Client: How does a binder grip a site where leucine, alanine and valine side chains lie among polar groups? The target is a helix-turn-helix transcriptional regulator from Anaerotignum, or possibly one domain of it: MFFFFFFWEFPNILSERLTHAMEKMNMDISTLALLANISPVTVQRWLSGEYEPRNKNLRAIAHVLNTSSSYLNGEVN

The starting minibinder is: SEERARRKDERIIELIEQGKLTLRQAEFLLEMFLKRKEKSSQREIRRRIISLLKEYIRRKKREEEEAAQ

Computed backbone of the complex, before any changes:
């Protein structure tokens, strides 16, 4: 049963790209939340796929992660 | 609340002092703090953060320019 804890697929493209951008910068949830002025719970909900950021927050996390809103939301590759 | 906001500002100062911000992150924070409306009790820490960010950005630009040479 332990391997079920690590068997996962990303819920959506935003969750996948947000995770990869955070890994690339070695950035944890609390630091991203602090720098983007967003609650850590909200970032966790984006990563789990519960809901997605609106334009204001999408732009903020894109700046912090040195990427673009278009990349994070799947508009470009 | 005011106490929670102060703790966040103190954590930002720690990141600046540890040199952990990229140039783009520091510039983004500076813009945020320049536009932020605050109570008079938070005015001094806001001004300190702005000053620290401006100095950090100048130093970081010099370091990245020298590393590229």
């Amino acid at each position: 049963m332990f391997f079920f804890f690590f068997f996962w697929e990303f819920p959506n493209i935003l969750s996948e790209r947000l995770t990869h951008a955070m890994e690339k910068m070695n950035m944890d949830i609390s630091t991203l939340a602090l720098l983007a002025n967003i609650s850590p719970v909200t970032v966790q909900r984006w990563l789990s796929g519960e809901y997605e950021p609106r334009n204001k927050n999408l732009r903020a996390i894109a700046h912090v992660l040195n990427t673009s809103s278009s990349y994070l939301n799947g508009e470009v590759n | 609340s005011e106490e929670r906001a102060r703790r966040k500002d103190e954590r930002i100062i720690e990141l600046i002092e540890q040199g952990k911000l990229t140039l783009r992150q520091a510039e983004f924070l500076l813009e945020m703090f320049l536009k932020r409306k605050e109570k008079s009790s938070q005015r001094e820490i806001r001004r300190r953060i702005i000053s620290l960010l401006k100095e950090y950005i100048r130093r970081k630009k010099r370091e990245e320019e020298e590393a590229a040479q």

Consultant: It has to cover the greasy surface without stranding the polar groups. Binder K8, R11 and I12 in helix 1 rest against target L34, while binder L21 in the loop and L29 in helix 2 meet target L35. Also from helix 2, F28 covers target A60, H63 and V64, and Q25 touches V64 and hydrogen-bonds to its backbone. Binder R24 lies against target H63 and N66, hydrogen-bonding to N66 and the T67 backbone. Every structure and binding effect here is computed, not measured.

Client: Does a variant with K to L at position 8, R to Y at 24 and Q to W at 25 outperform the start?

Consultant: No, it is predicted to underperform badly. No reliable binding pose emerges. The aromatic replacements may sacrifice the hydrogen bonds to target V64, N66 and T67, but the three mutations cannot be judged separately.

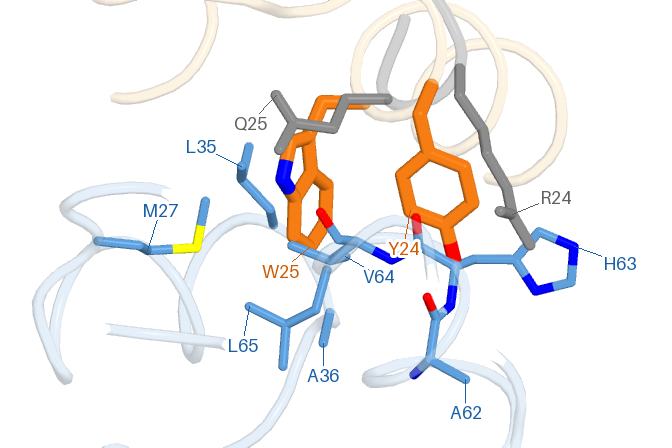
Q to W at 25 and R to Y at 24, overlaid on the earlier pose, with old side chains gray, new ones orange and target residues, including H63 and V64, blue. The close-ups each come from a single predicted structure, whose polar contacts are dashed; only those that persist from model to model count as bonds in the text.

Client: Does I to M at position 12, with R to N at 24 and Q to M at 25, reduce binding?

Consultant: Yes, predicted binding falls sharply, and the binder's placement becomes uncertain. Asparagine has less reach than arginine, and methionine cannot replace glutamine's hydrogen bond to target V64. Either could matter, as could the change beside target L34.

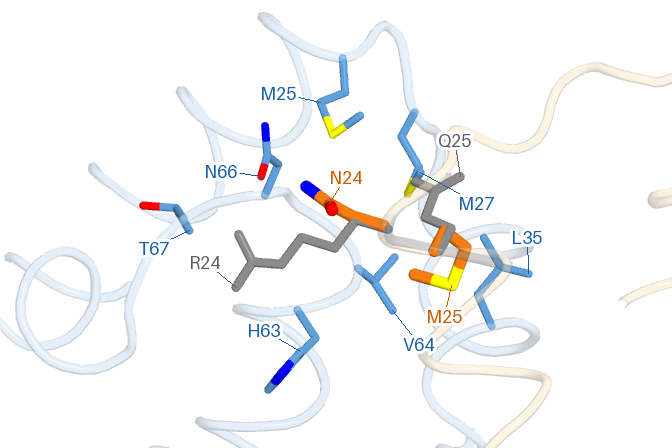
Q to M at 25 and R to N at 24, overlaid on the earlier pose near target V64 and N66.

Client: Is K to Q at position 8 an improvement or a liability?

Consultant: A severe predicted liability, with no dependable pose. Lysine lies against target L34, so its longer hydrocarbon stem or its charge may be what glutamine lacks.

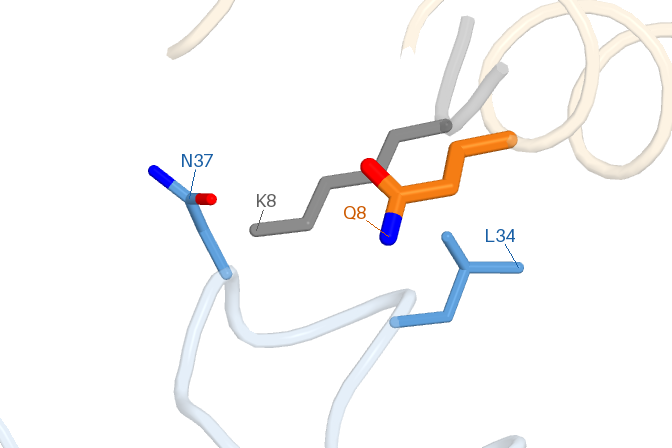
K to Q at 8, with target L34 and N37.

Client: What happens with R to L at position 24?

Consultant: Binding probably deteriorates greatly. Leucine cannot make arginine's hydrogen bonds to target N66 and T67, and may suit that polar edge poorly, though its own placement is unresolved.

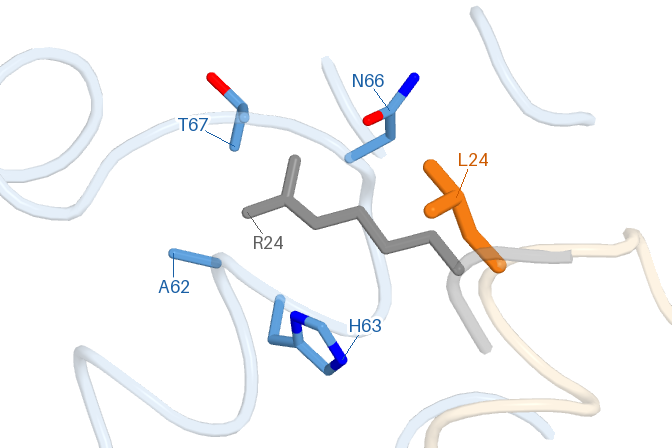
R to L at 24, with target H63, N66 and T67.

Client: Does R to G at position 24 with F to D at 28 beat the start?

Consultant: No, it is predicted to underperform, without a clear pose. Besides losing arginine's bonds, it trades the ring covering target A60, H63 and V64 for a charge that is probably costly to bury. The start remains the incumbent.

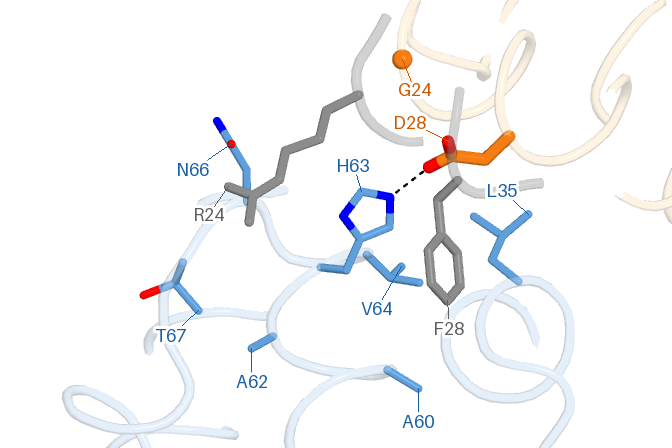
F to D at 28 and R to G at 24, with target A60, H63, V64 and N66.

Client: Do K to H at position 8, L to M at 15 and R to G at 24 reduce binding?

Consultant: No, predicted binding increases, and this becomes the incumbent. Histidine keeps the contact with target L34 and adds a hydrogen bond to its backbone. Methionine settles against target L35, which leucine only grazes, while glycine makes no lasting contact. This variant alone cannot assign the credit.

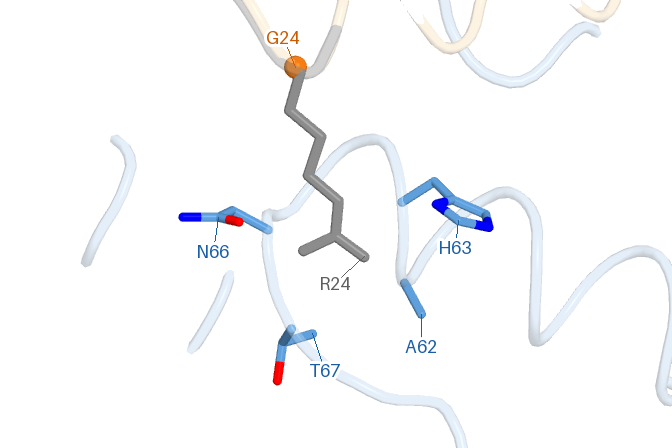
R to G at 24, with target H63, N66 and T67.

Client: Do L to M at position 29 and M to W at 32 help or hurt?

Consultant: They hurt predicted binding badly, leaving no trustworthy pose. In the incumbent, binder L29 contacts target L35, and binder M32 just brushes target L35 and N37. Tryptophan may be too bulky there, or leucine's shape may be missed.

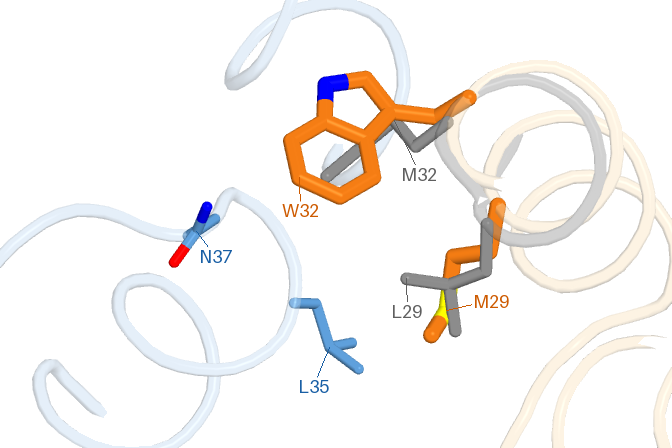
M to W at 32 and L to M at 29, overlaid on the earlier pose near target L35 and N37.

Client: What happens with G back to R at position 24?

Consultant: Binding probably stays level, so the incumbent keeps glycine. Arginine regains contact and a hydrogen bond with target N66, but such a bond may do little more than replace one to water.

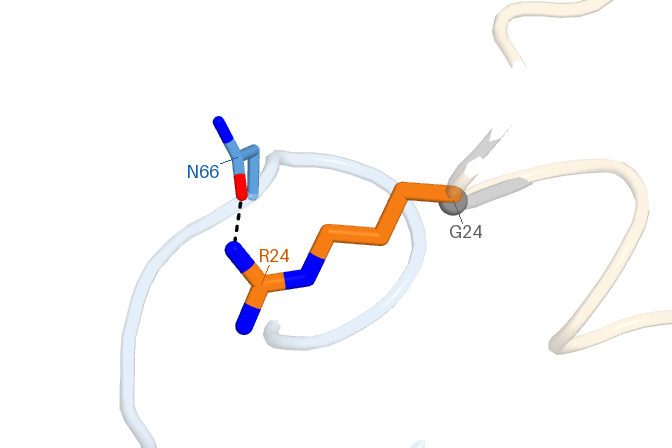
G to R at 24, with target N66.

Client: Does H to I at position 8, with R to V at 11 and L to R at 21, outperform the incumbent?

Consultant: No, it is predicted to fall far short, with no settled pose. Isoleucine cannot keep histidine's bond to target L34, valine shortens another side chain touching L34, and arginine brings charge toward greasy target L35. Any of these could contribute.

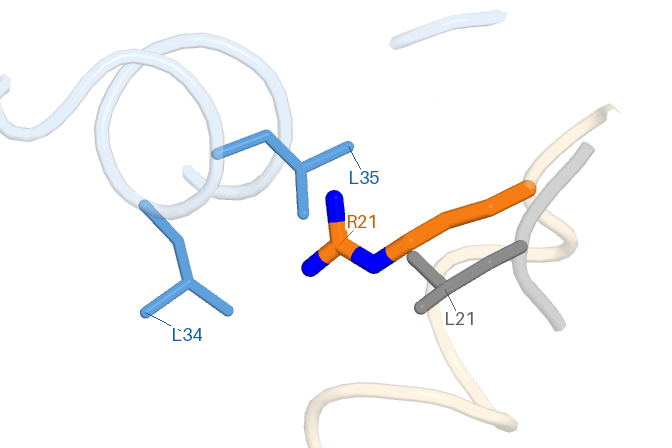
L to R at 21, overlaid on the earlier pose near target L34 and L35.

Client: Do R to F at position 11, L to V at 21 and F to Y at 28 weaken binding?

Consultant: Yes, greatly in the prediction, and the new contacts are uncertain. Valine may fall short of target L35, tyrosine may bury a hydroxyl near target A60 and V64, or phenylalanine may fit poorly against target L34.

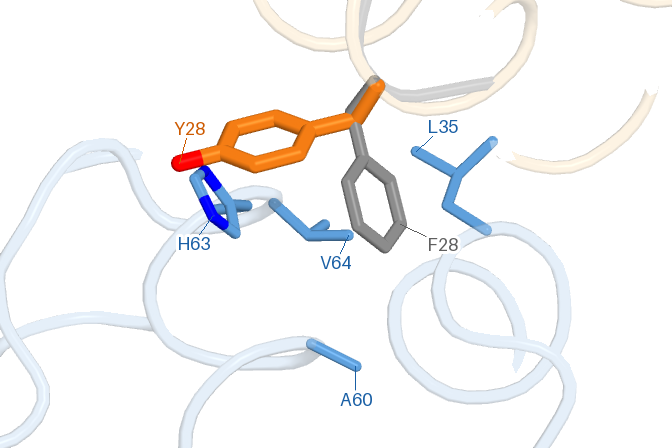
F to Y at 28, overlaid on the earlier pose near target A60, H63 and V64.

Client: Are H to V at position 8, R to M at 11 and F to P at 28 a gain or a liability?

Consultant: A large predicted liability, with no convincing pose. Two side chains on target L34 change, while proline removes the aromatic cover over target V64 and probably distorts binder helix 2.

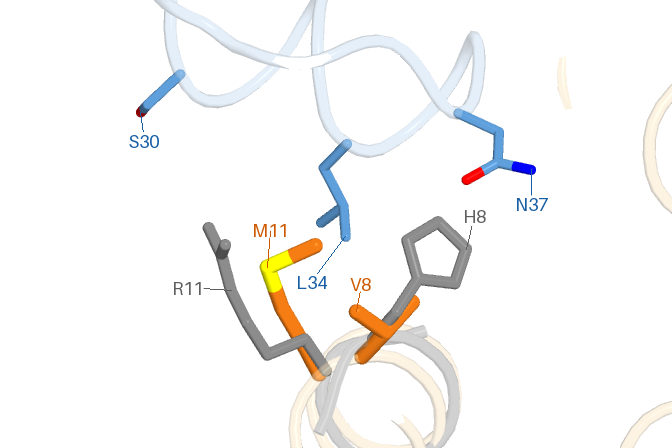
H to V at 8 and R to M at 11, overlaid on the earlier pose near target S30 and L34.

Client: What happens with H back to K at position 8?

Consultant: Binding probably improves, giving a new incumbent that retains M15 and G24. Lysine still touches target L34 but loses the backbone hydrogen bond. Meanwhile binder M15 gains target T31 and binder M32 gains target N37, suggesting that a better overall fit outweighs that bond.

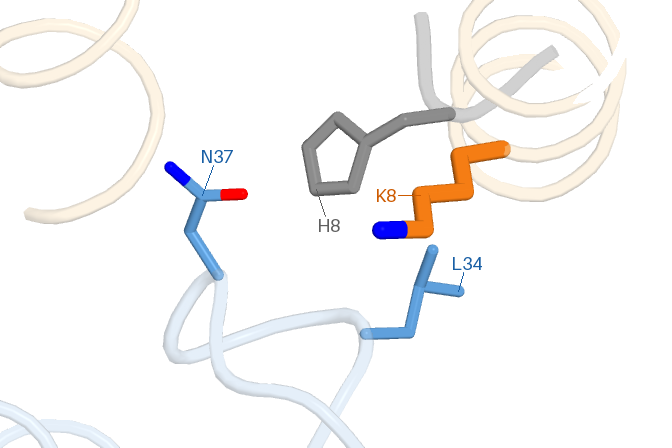
H to K at 8, with target L34 and N37.

Client: Does K to H at position 8 with I to M at 12 surpass that incumbent?

Consultant: No, it is predicted to do far worse, and cannot be placed reliably. Both original residues contact target L34. Histidine undoes the previous gain, and the size of the drop suggests that losing the branched isoleucine also costs something.

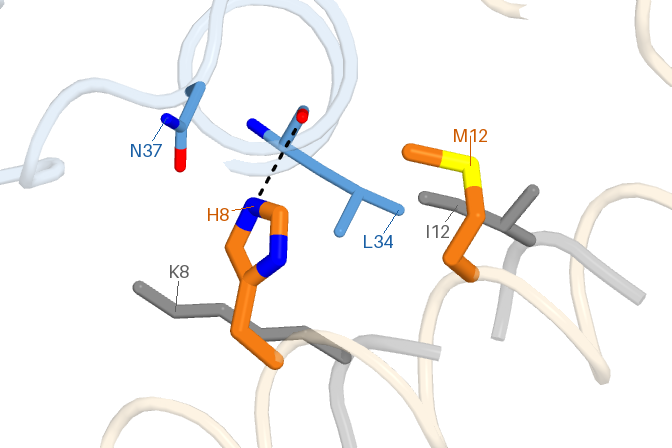
K to H at 8 and I to M at 12, with target L34 and N37.

Client: Does M back to L at position 15 reduce binding?

Consultant: Yes, predicted binding drops steeply, and the pose becomes doubtful. This isolates methionine's value in the incumbent. Its longer, flexible chain apparently reaches target T31 and L35 in a way leucine cannot.

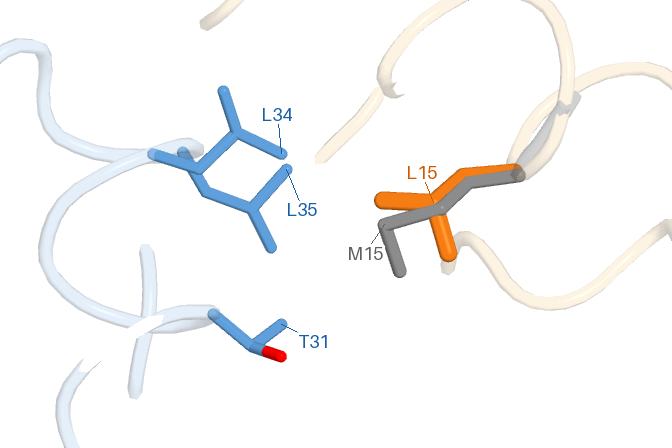
M to L at 15, with target T31, L34 and L35.

Client: Do G to R at position 24 and I to V at 57 improve binding or impair it?

Consultant: They improve predicted binding, and both are carried forward. Unlike glycine, arginine touches target N66 and hydrogen-bonds to it and the T67 backbone, although binder M32 loses target N37. Position 57, in binder helix 3, has no steady contact either way, so contacts explain no role for it. Arginine alone is neutral in the earlier H8 background, so neither mutation earns sole credit.

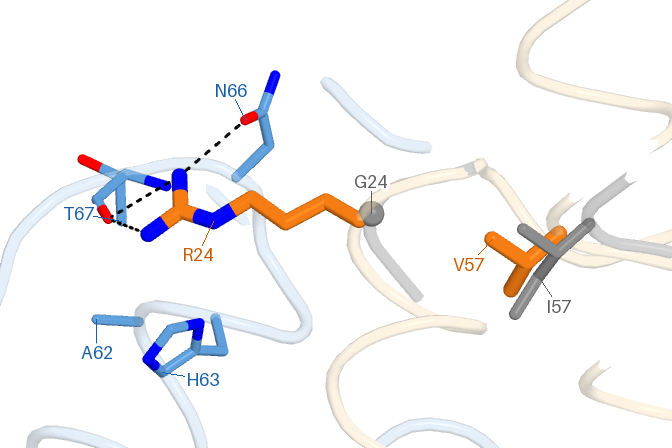
G to R at 24 and I to V at 57, with target N66 and T67.

Client: What happens with F to A at position 28 and L to F at 29?

Consultant: Binding probably deteriorates severely, with no credible pose. Alanine likely leaves target A60, H63 and V64 uncovered, and a ring one position along may crowd target L35 rather than compensate.

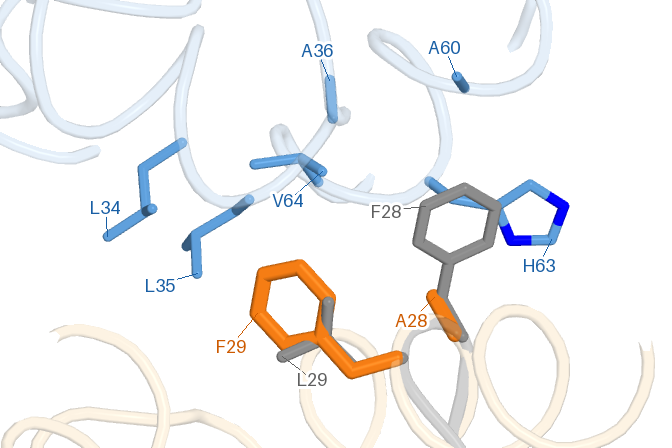
F to A at 28 and L to F at 29, overlaid on the earlier pose near target L35, A60 and V64.

Client: Does R to L at position 11 with I to K at 12 outperform the incumbent?

Consultant: No, it is predicted to underperform. Both positions still touch target L34, but arginine's hydrogen bond to target S30 disappears. That loss, or lysine's charge beside a greasy side chain, may explain the decline.

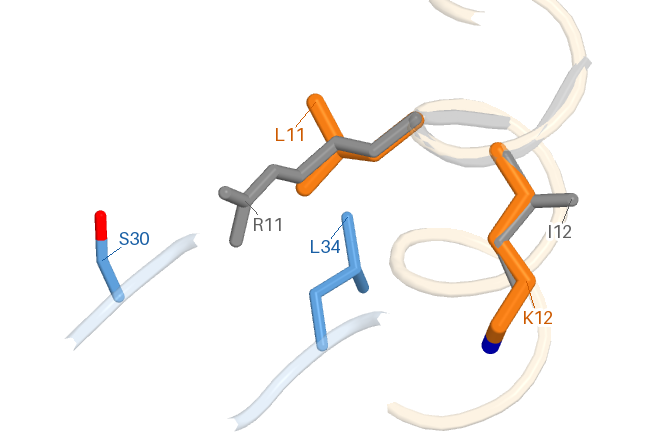
R to L at 11 and I to K at 12, with target S30 and L34.

Client: Which design is best overall, and what does this target want?

Consultant: The incumbent, whose net mutations are L to M at position 15 and I to V at 57. It has a confidently modelled interface and far better predicted binding than the start: SEERARRKDERIIEMIEQGKLTLRQAEFLLEMFLKRKEKSSQREIRRRIISLLKEYVRRKKREEEEAAQ

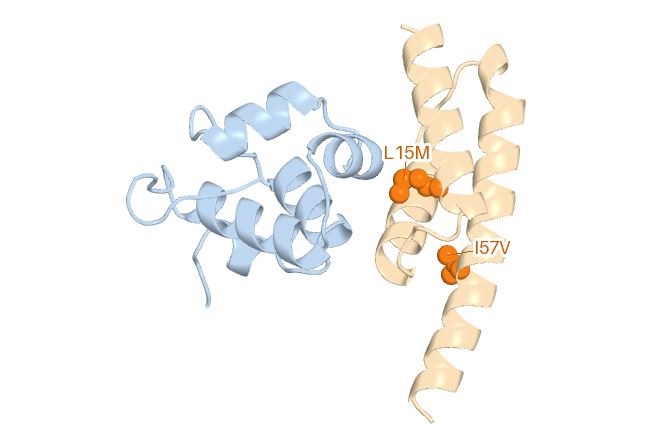
The final complex, with the target pale blue, the binder pale orange and the side chains changed at 15 and 57 as orange spheres.

The predictions favor enclosing target L34 with the long stems of binder K8 and R11 and the branched I12, with R11 also bonding to target S30. They favor flexible M15 across target T31 and L35, leucines at binder 21 and 29 against L35, and aromatic F28 over target A60, H63 and V64. At the polar edge, binder Q25 bonds to the target V64 backbone and binder R24 to target N66 and T67, though glycine at 24 can be tolerated.

The clearest things to avoid are glutamine at binder position 8 and leucine at 15 or 24. Combined mutations also caution, less specifically, against new charges on the greasy patch, extra bulk near target L35 and replacing binder F28.